Sequence changes in a minibinder against a TIGR00296 family protein

The target is a TIGR00296 family protein, and the binder is a minibinder of 72 residues.

Target sequence: MLTEEQGEFLVKLARRIIESFVRNEKIEKPKNIKPFMNEKRGVFCTLTKNGKLRGCIGLPYPTHKLVDAVVEAAVGSTQDPRFPSVTEDELKDIKIEISVLTTPKKIDATGEEILEKIKPKEDGLIIKYGFNQGLFLPQVWEELPNKTEFLDHLCLKAGLAPGYWKKPGVEFYGFRVQAFKEK

Starting binder, the first running best: ETLRERTIRLGKEALRRNGLPQELIDIFERLVRRTRNLRSVYNLAKVLLRPDIKISEKTVRFINKHFFGDRQ

Modelled complex:
Amino acid sequence: MLTEEQGEFLVKLARRIIESFVRNEKIEKPKNIKPFMNEKRGVFCTLTKNGKLRGCIGLPYPTHKLVDAVVEAAVGSTQDPRFPSVTEDELKDIKIEISVLTTPKKIDATGEEILEKIKPKEDGLIIKYGFNQGLFLPQVWEELPNKTEFLDHLCLKAGLAPGYWKKPGVEFYGFRVQAFKEK
Amino acid sequence: ETLRERTIRLGKEALRRNGLPQELIDIFERLVRRTRNLRSVYNLAKVLLRPDIKISEKTVRFINKHFFGDRQ
Repeated sequence: MLTEEQGEFLVKLARRIIESFVRNEKIEKPKNIKPFMNEKRGVFCTLTKNGKLRGCIGLPYPTHKLVDAVVEAAVGSTQDPRFPSVTEDELKDIKIEISVLTTPKKIDATGEEILEKIKPKEDGLIIKYGFNQGLFLPQVWEELPNKTEFLDHLCLKAGLAPGYWKKPGVEFYGFRVQAFKEK
Repeated sequence: ETLRERTIRLGKEALRRNGLPQELIDIFERLVRRTRNLRSVYNLAKVLLRPDIKISEKTVRFINKHFFGDRQ
């Protein structure tokens, strides 16, 4: 779990990276690297403009150092395919949120046992079957509060048919999210 | 023709042949064109091309909202 100070650092880093990128200035990583920055973590960067979603891009799997993931997610959030690219004149109206994912932990469950092991609104979930893999953040529960619907759509996200979460050999991993909002 | 351009062209043809709604075809093109996560493109295509899967309007809106943010 990151401290409030560490979260604030990541948000300020994201702001600086976004502004440099949008202004076509060089991107500079932090000079004073702390141990938490080198931990491999999933990250999302969410931009809102006047209270509405403006972009949300992340690297959900813990394959990058946290500092590198924040830089990439921040730049990516300005280039979200759902929206036009962020412009310099928008920067004053944008608020940044950095979401840091906990390291996923395998859930000891087979088939329908998963229904008893997941907590709506709290758990992020990964489904994995061979090369098929999909992930939902905890916030997805707001739109899919029913566990069966959530799992069926997670299957679709992973390229699997609805109901596939019931099959033997399917793995589940749970995680939580710490969100840090720009003041 | 780049790999990305070929993927869009061939993918759209396959989706049209299977009778999928234009909205889903547009989502596919937007995903291939703008995402850096080819696995997500492949996963979506696998679902869209299965003859045993019916995709509701609710699920189309959900795909449009939630399938674009992962860069892995």

Everything said here about structure and binding comes from computational prediction, and none of it has been measured.

The first candidate carries one replacement, Q72R, at the binder's C-terminal residue. In the starting design Q72 packs against the target's L59, P60 and Y61, and its side chain hydrogen-bonds to the backbone of Y61 and to T63. The replacement is predicted to be harmless, with no clear gain, and the running best stays as it is. R72 forms a salt bridge with the target's E72 in place of the older contacts. Probably one set of polar contacts is simply traded for another.

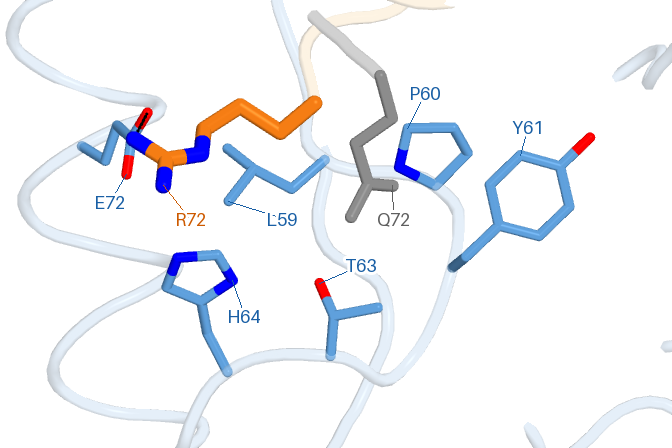
Close-up of Q72R, with the old side chain in gray, the new one in orange and the target's residues, including L59, Y61, T63 and E72, in blue. These views use one predicted model apiece and draw its polar contacts as dashes; some don't hold up in repeat predictions, and the text doesn't count them.

The next candidate combines R30K, R34F and F62M. On the binder's second helix, R30 packs on the target's P81, and R34 packs there too while its side chain hydrogen-bonds to the backbone of D80 and F83. F62, on the fourth helix, sits among F136, V140, L144 and H153. The calculation strongly disfavors the combination, which is dropped. The model finds no reliable placement for it, so there are no new contacts to read. One likely factor is that phenylalanine at 34 cannot make arginine's hydrogen bonds, but the three replacements are not separated.

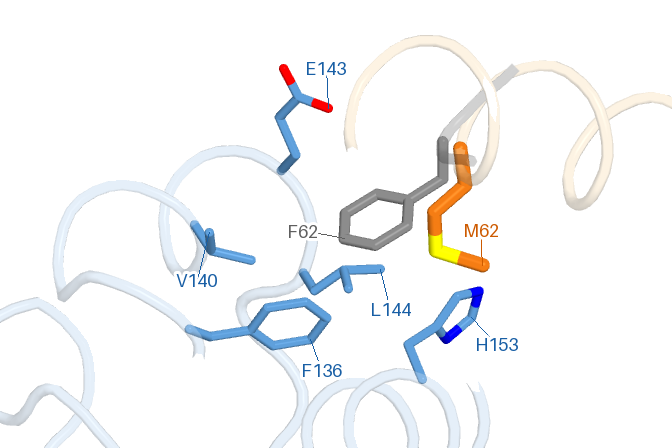
Close-up of F62M, laid onto the earlier design's pose, with the target's F136, V140, E143, L144 and H153.

Four replacements follow near the C-terminus: H66Y, G69L, D70G and R71N. H66 hydrogen-bonds to the target's E143 and packs on it. G69 and R71 each pair backbone to backbone with G58, and R71 also packs on I57 and L59. D70 packs on P60 and forms a salt bridge with K157. Computed binding goes up by a large margin, and this candidate becomes the running best. Y66 now packs on V140 as well as E143, L69 reaches F44, and both backbone pairings with G58 remain, while G70 gives up the salt bridge. The added nonpolar contact at 66 and 69 may outweigh that loss, though no single replacement can claim the gain.

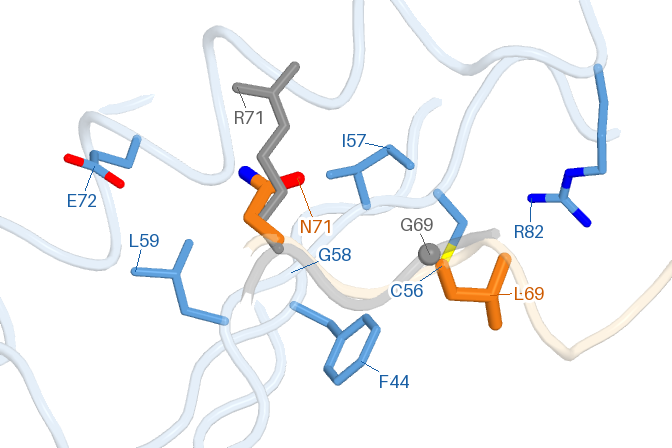
Close-up of R71N and G69L, with target residues including F44, G58, L59 and R82.

T7V, K12R and A14I on the first helix come together with I25Y on the second. None of these four binder residues has a steady contact with the target. The set is predicted to be harmful, and the running best is kept. The new side chains do not reach the target either, so the contacts offer no explanation for the drop.

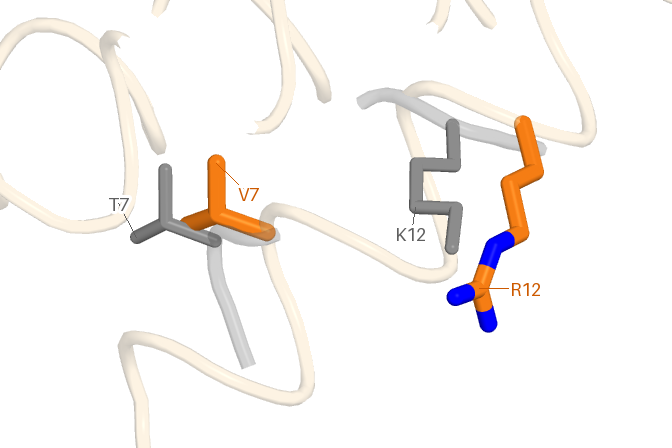
Close-up of T7V and K12R, where no target residue is close enough to be drawn.

T59A, K65N and Y66G all fall on the fourth helix. T59 hydrogen-bonds to the target's H153 and packs on it. K65 forms a salt bridge with E143, and its backbone hydrogen-bonds to R82. Y66 packs on V140 and E143. Computed binding goes down sharply, and the candidate is set aside. Its position on the target is not predicted with any confidence. All three replacements shorten a side chain, and the loss of the lysine's charge and the tyrosine's ring plausibly contributes, in shares that cannot be told apart.

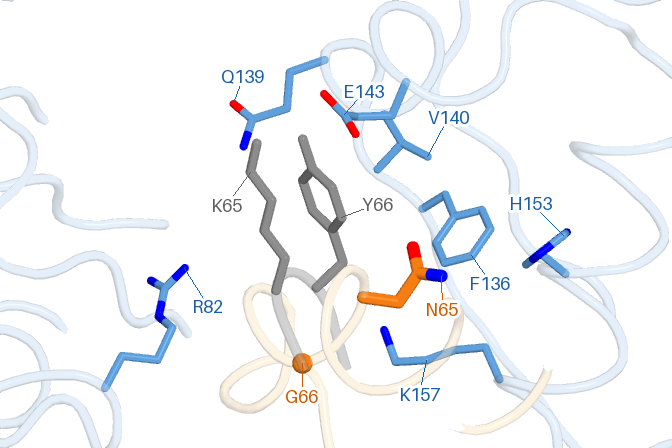
Close-up of K65N and Y66G, laid onto the earlier design's pose, with target residues including R82, V140, E143 and K157.

The next candidate has S40Q on the third helix, with L69Q and N71R near the C-terminus; the last restores the starting residue. S40 only grazes the target's K157. L69 packs on F44, N71 packs on L59, and both pair with the backbone of G58. The calculation favors this combination, which becomes the running best. Q40 packs on K157 and its side chain hydrogen-bonds to that residue's backbone. R71 forms a salt bridge with the target's E72, and the pairings with G58 persist, although the packing on F44 is gone. The new polar and charged contacts may account for the gain, but the three replacements are not tested apart.

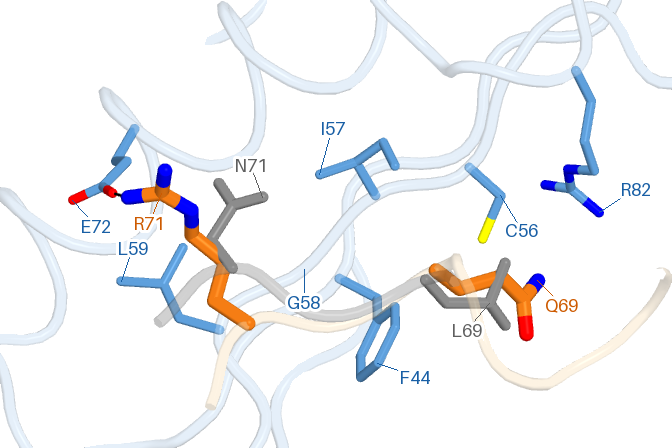
Close-up of L69Q and N71R, with target residues including F44, G58, L59 and E72.

T59I, K65R and Q72E are tried together. In the running best T59 still bonds to the target's H153 and K65 to E143 and R82, while Q72 has only slight contact with Y61. The combination is predicted to be very harmful and is not carried forward. The modelled complex is too uncertain to show new contacts. Isoleucine has no polar group with which to replace threonine's hydrogen bond, which may be part of the problem.

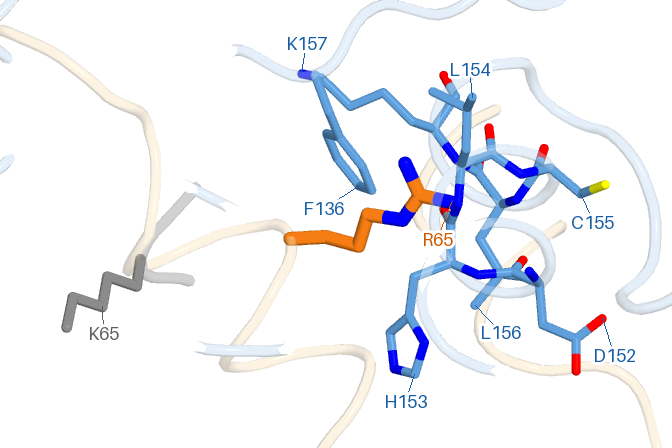
Close-up of K65R, laid onto the earlier design's pose, with target residues including F136, H153, L156 and K157.

G70D is a single replacement that brings back the starting residue. G70 has only marginal contact with the target's G58 and P60. Restoring aspartate is predicted to be helpful, and the running best now carries D70. The acid packs on P60 and forms a salt bridge with K157, a natural match of opposite charges. Nearby, Q72 regains its packing on L59 and P60 and its hydrogen bond to the backbone of Y61. Because nothing else changes, the gain belongs to this position.

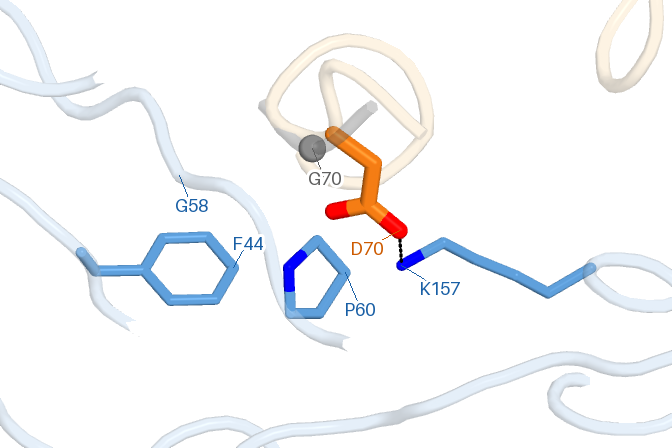
Close-up of G70D, with the target's F44, G58, P60 and K157.

Q40L, K65Y, F67L and F68M make up the next candidate. Q40 packs on the target's K157, K65 holds its salt bridge with E143, and F67 packs on F136, L156 and K157. F68 comes only loosely near I57 and P81. Computed binding falls steeply, so the running best stands. No dependable pose emerges. Tyrosine at 65 cannot keep lysine's salt bridge, a probable cost, though the other three replacements may matter as much.

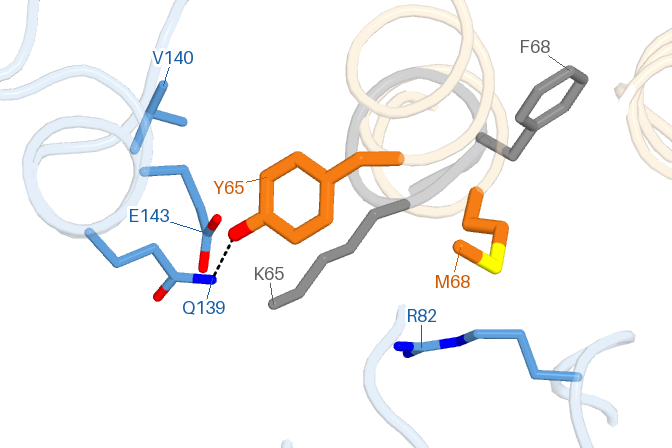
Close-up of F68M and K65Y, with the target's R82, Q139, V140 and E143.

R34G, F67L and Q69Y come next. R34 packs on the target's P81 and its side chain hydrogen-bonds to the backbone of D80, P81 and F83. F67 packs on F136, L156 and K157. Q69 packs on R82 and pairs with the backbone of G58. The calculation disfavors the combination heavily, and it is discarded. Y69 gains packing on F44 and L137 and keeps the G58 pairing, but L67 holds only K157, and G34 hardly meets P81. Glycine has no side chain to replace the arginine's hydrogen bonds, so the new aromatic contact probably does not make up for what is lost.

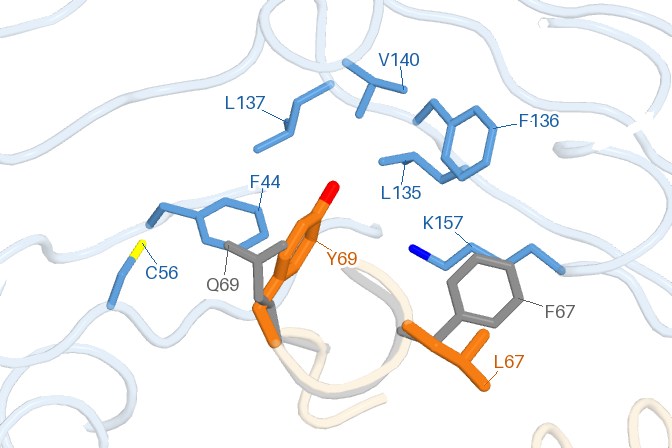
Close-up of Q69Y and F67L, with target residues including F44, F136, L137 and K157.

N43S, R50L, F62D and Q69K are combined. N43 and R50 lie at the edge of the contact, near the target's G159 and A161. F62 is surrounded by F136, V140, E143, L144 and H153, and Q69 packs on R82 and pairs with G58. This candidate is predicted to be far worse than the running best, which remains. The model gives no trustworthy pose. Aspartate at 62 would put a negative charge among nonpolar residues and beside E143, a likely but unisolated cause.

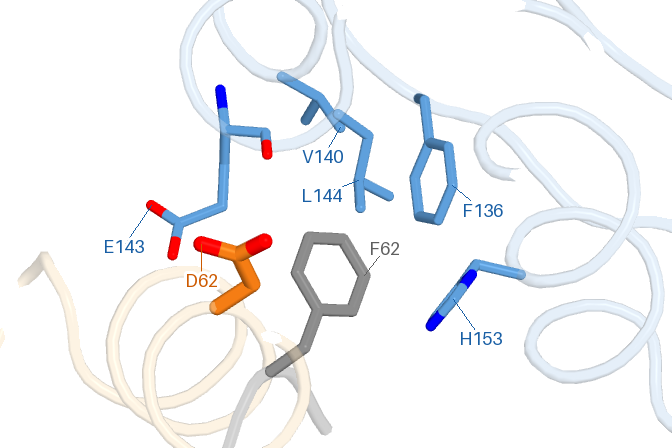
Close-up of F62D, laid onto the earlier design's pose, with the target's F136, V140, E143, L144 and H153.

R34E, K58T, F67E and D70K change charge at every position. R34 bonds to the backbone of the target's D80, P81 and F83, K58 forms a salt bridge with E149, F67 packs on F136, L156 and K157, and D70 pairs with K157. Computed binding goes down by a wide margin, and none of the four is kept. Where the binder would sit is left unclear. Lysine at 70 would set like charges against each other at K157, which may be one of several faults.

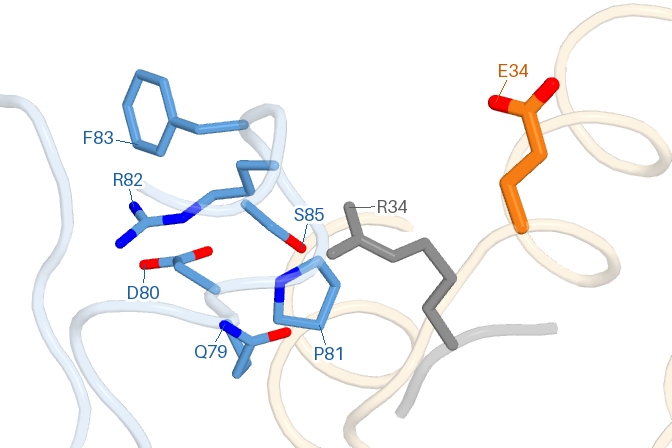
Close-up of R34E, laid onto the earlier design's pose, with target residues including D80, P81, R82 and F83.

N64E stands alone, on the fourth helix, where N64 barely meets the target's R82. The replacement is predicted to be very harmful, and asparagine stays. E64 has the same faint contact. Elsewhere, L31 loses its packing on P81 and R82 and L44 loses L156, while I53 gains P162. Why one peripheral change should cost so much is not evident from these contacts.

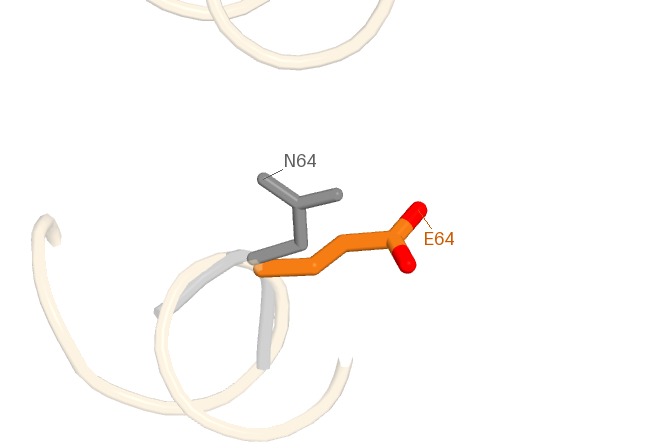
Close-up of N64E, where no target residue is close enough to be drawn.

R50F is also a single replacement, in the loop before the fourth helix, where R50 only skims the target's A161. The calculation strongly disfavors it, and arginine is retained. F50 does pack on L156, G159, L160 and A161, but L44 loses L156, Q69 loses R82 and Q72 loses L59. The bulky ring may disturb better contacts nearby, so added nonpolar contact is not a gain in itself.

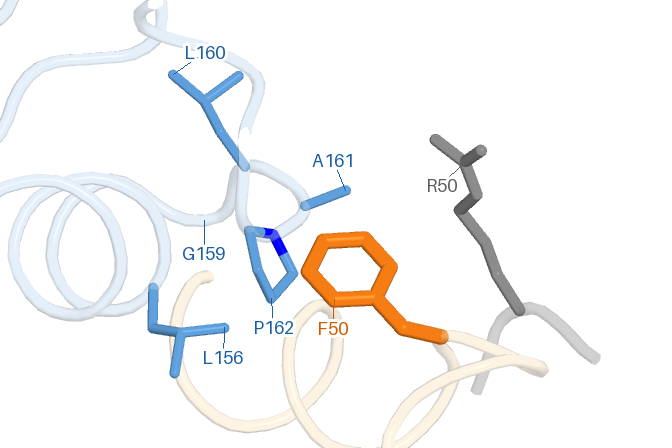
Close-up of R50F, with the target's L156, G159, L160, A161 and P162.

F62Q, Y66S and F68L are made together. F62 packs on the target's F136, V140, E143, L144 and H153, Y66 packs on V140 and E143, and F68 lies loosely by I57 and P81. Computed binding drops severely, and the running best is unchanged. The binder shifts on the target. Q62 keeps only weak contact, S66 turns to F136 and K157, and L31 and R34 lose contacts around P81 and D80. Losing two aromatic side chains at once probably weakens the nonpolar packing.

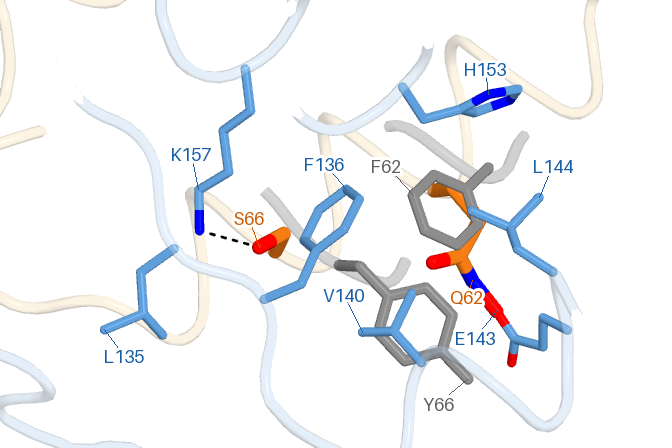
Close-up of F62Q and Y66S, with target residues including F136, V140, L144 and K157.

The overall best is therefore the candidate that restored D70. It differs from the starting design by S40Q, H66Y and G69Q, and is predicted to be far better than it.

Final binder: ETLRERTIRLGKEALRRNGLPQELIDIFERLVRRTRNLRQVYNLAKVLLRPDIKISEKTVRFINKYFFQDRQ

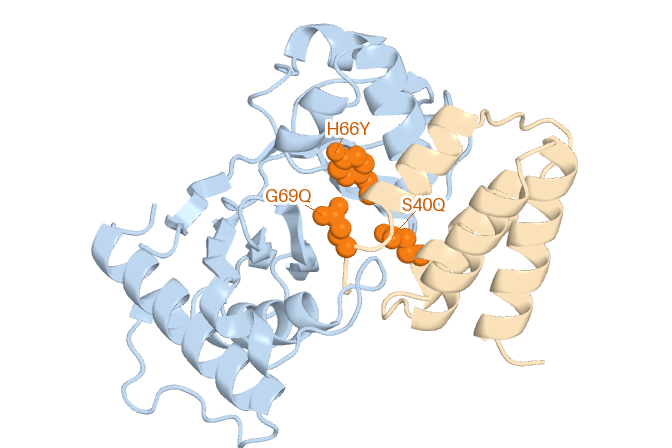
The whole final complex, with the target in pale blue, the binder in pale orange and the side chains that differ from the start as orange spheres.

For this target, the predictions favor a binder with aromatic side chains at 62, 66 and 67, facing the nonpolar patch around F136, V140, L144 and L156. Every smaller, polar or acidic substitute tried at these positions in the later designs falls in a losing combination, so the pattern is consistent but not proven for any one position. They also favor arginine at 34, bonding to the backbone around D80 and F83, threonine at 59 for H153, and lysines at 58 and 65 for the acids E149 and E143; here too the evidence comes only from combined replacements. Aspartate at 70, opposite K157, has firmer support, since it beats glycine on its own. Near G58, residues 69 and 71 contribute through their backbones, and glutamine at 69 belongs to the best design, though its own share is unknown. Glutamine at 72 can give way to arginine at little predicted cost. What to avoid is an acid at 62, a positive charge at 70 and, from single replacements, phenylalanine at 50 and glutamate at 64, even though both of those sites touch the target only lightly.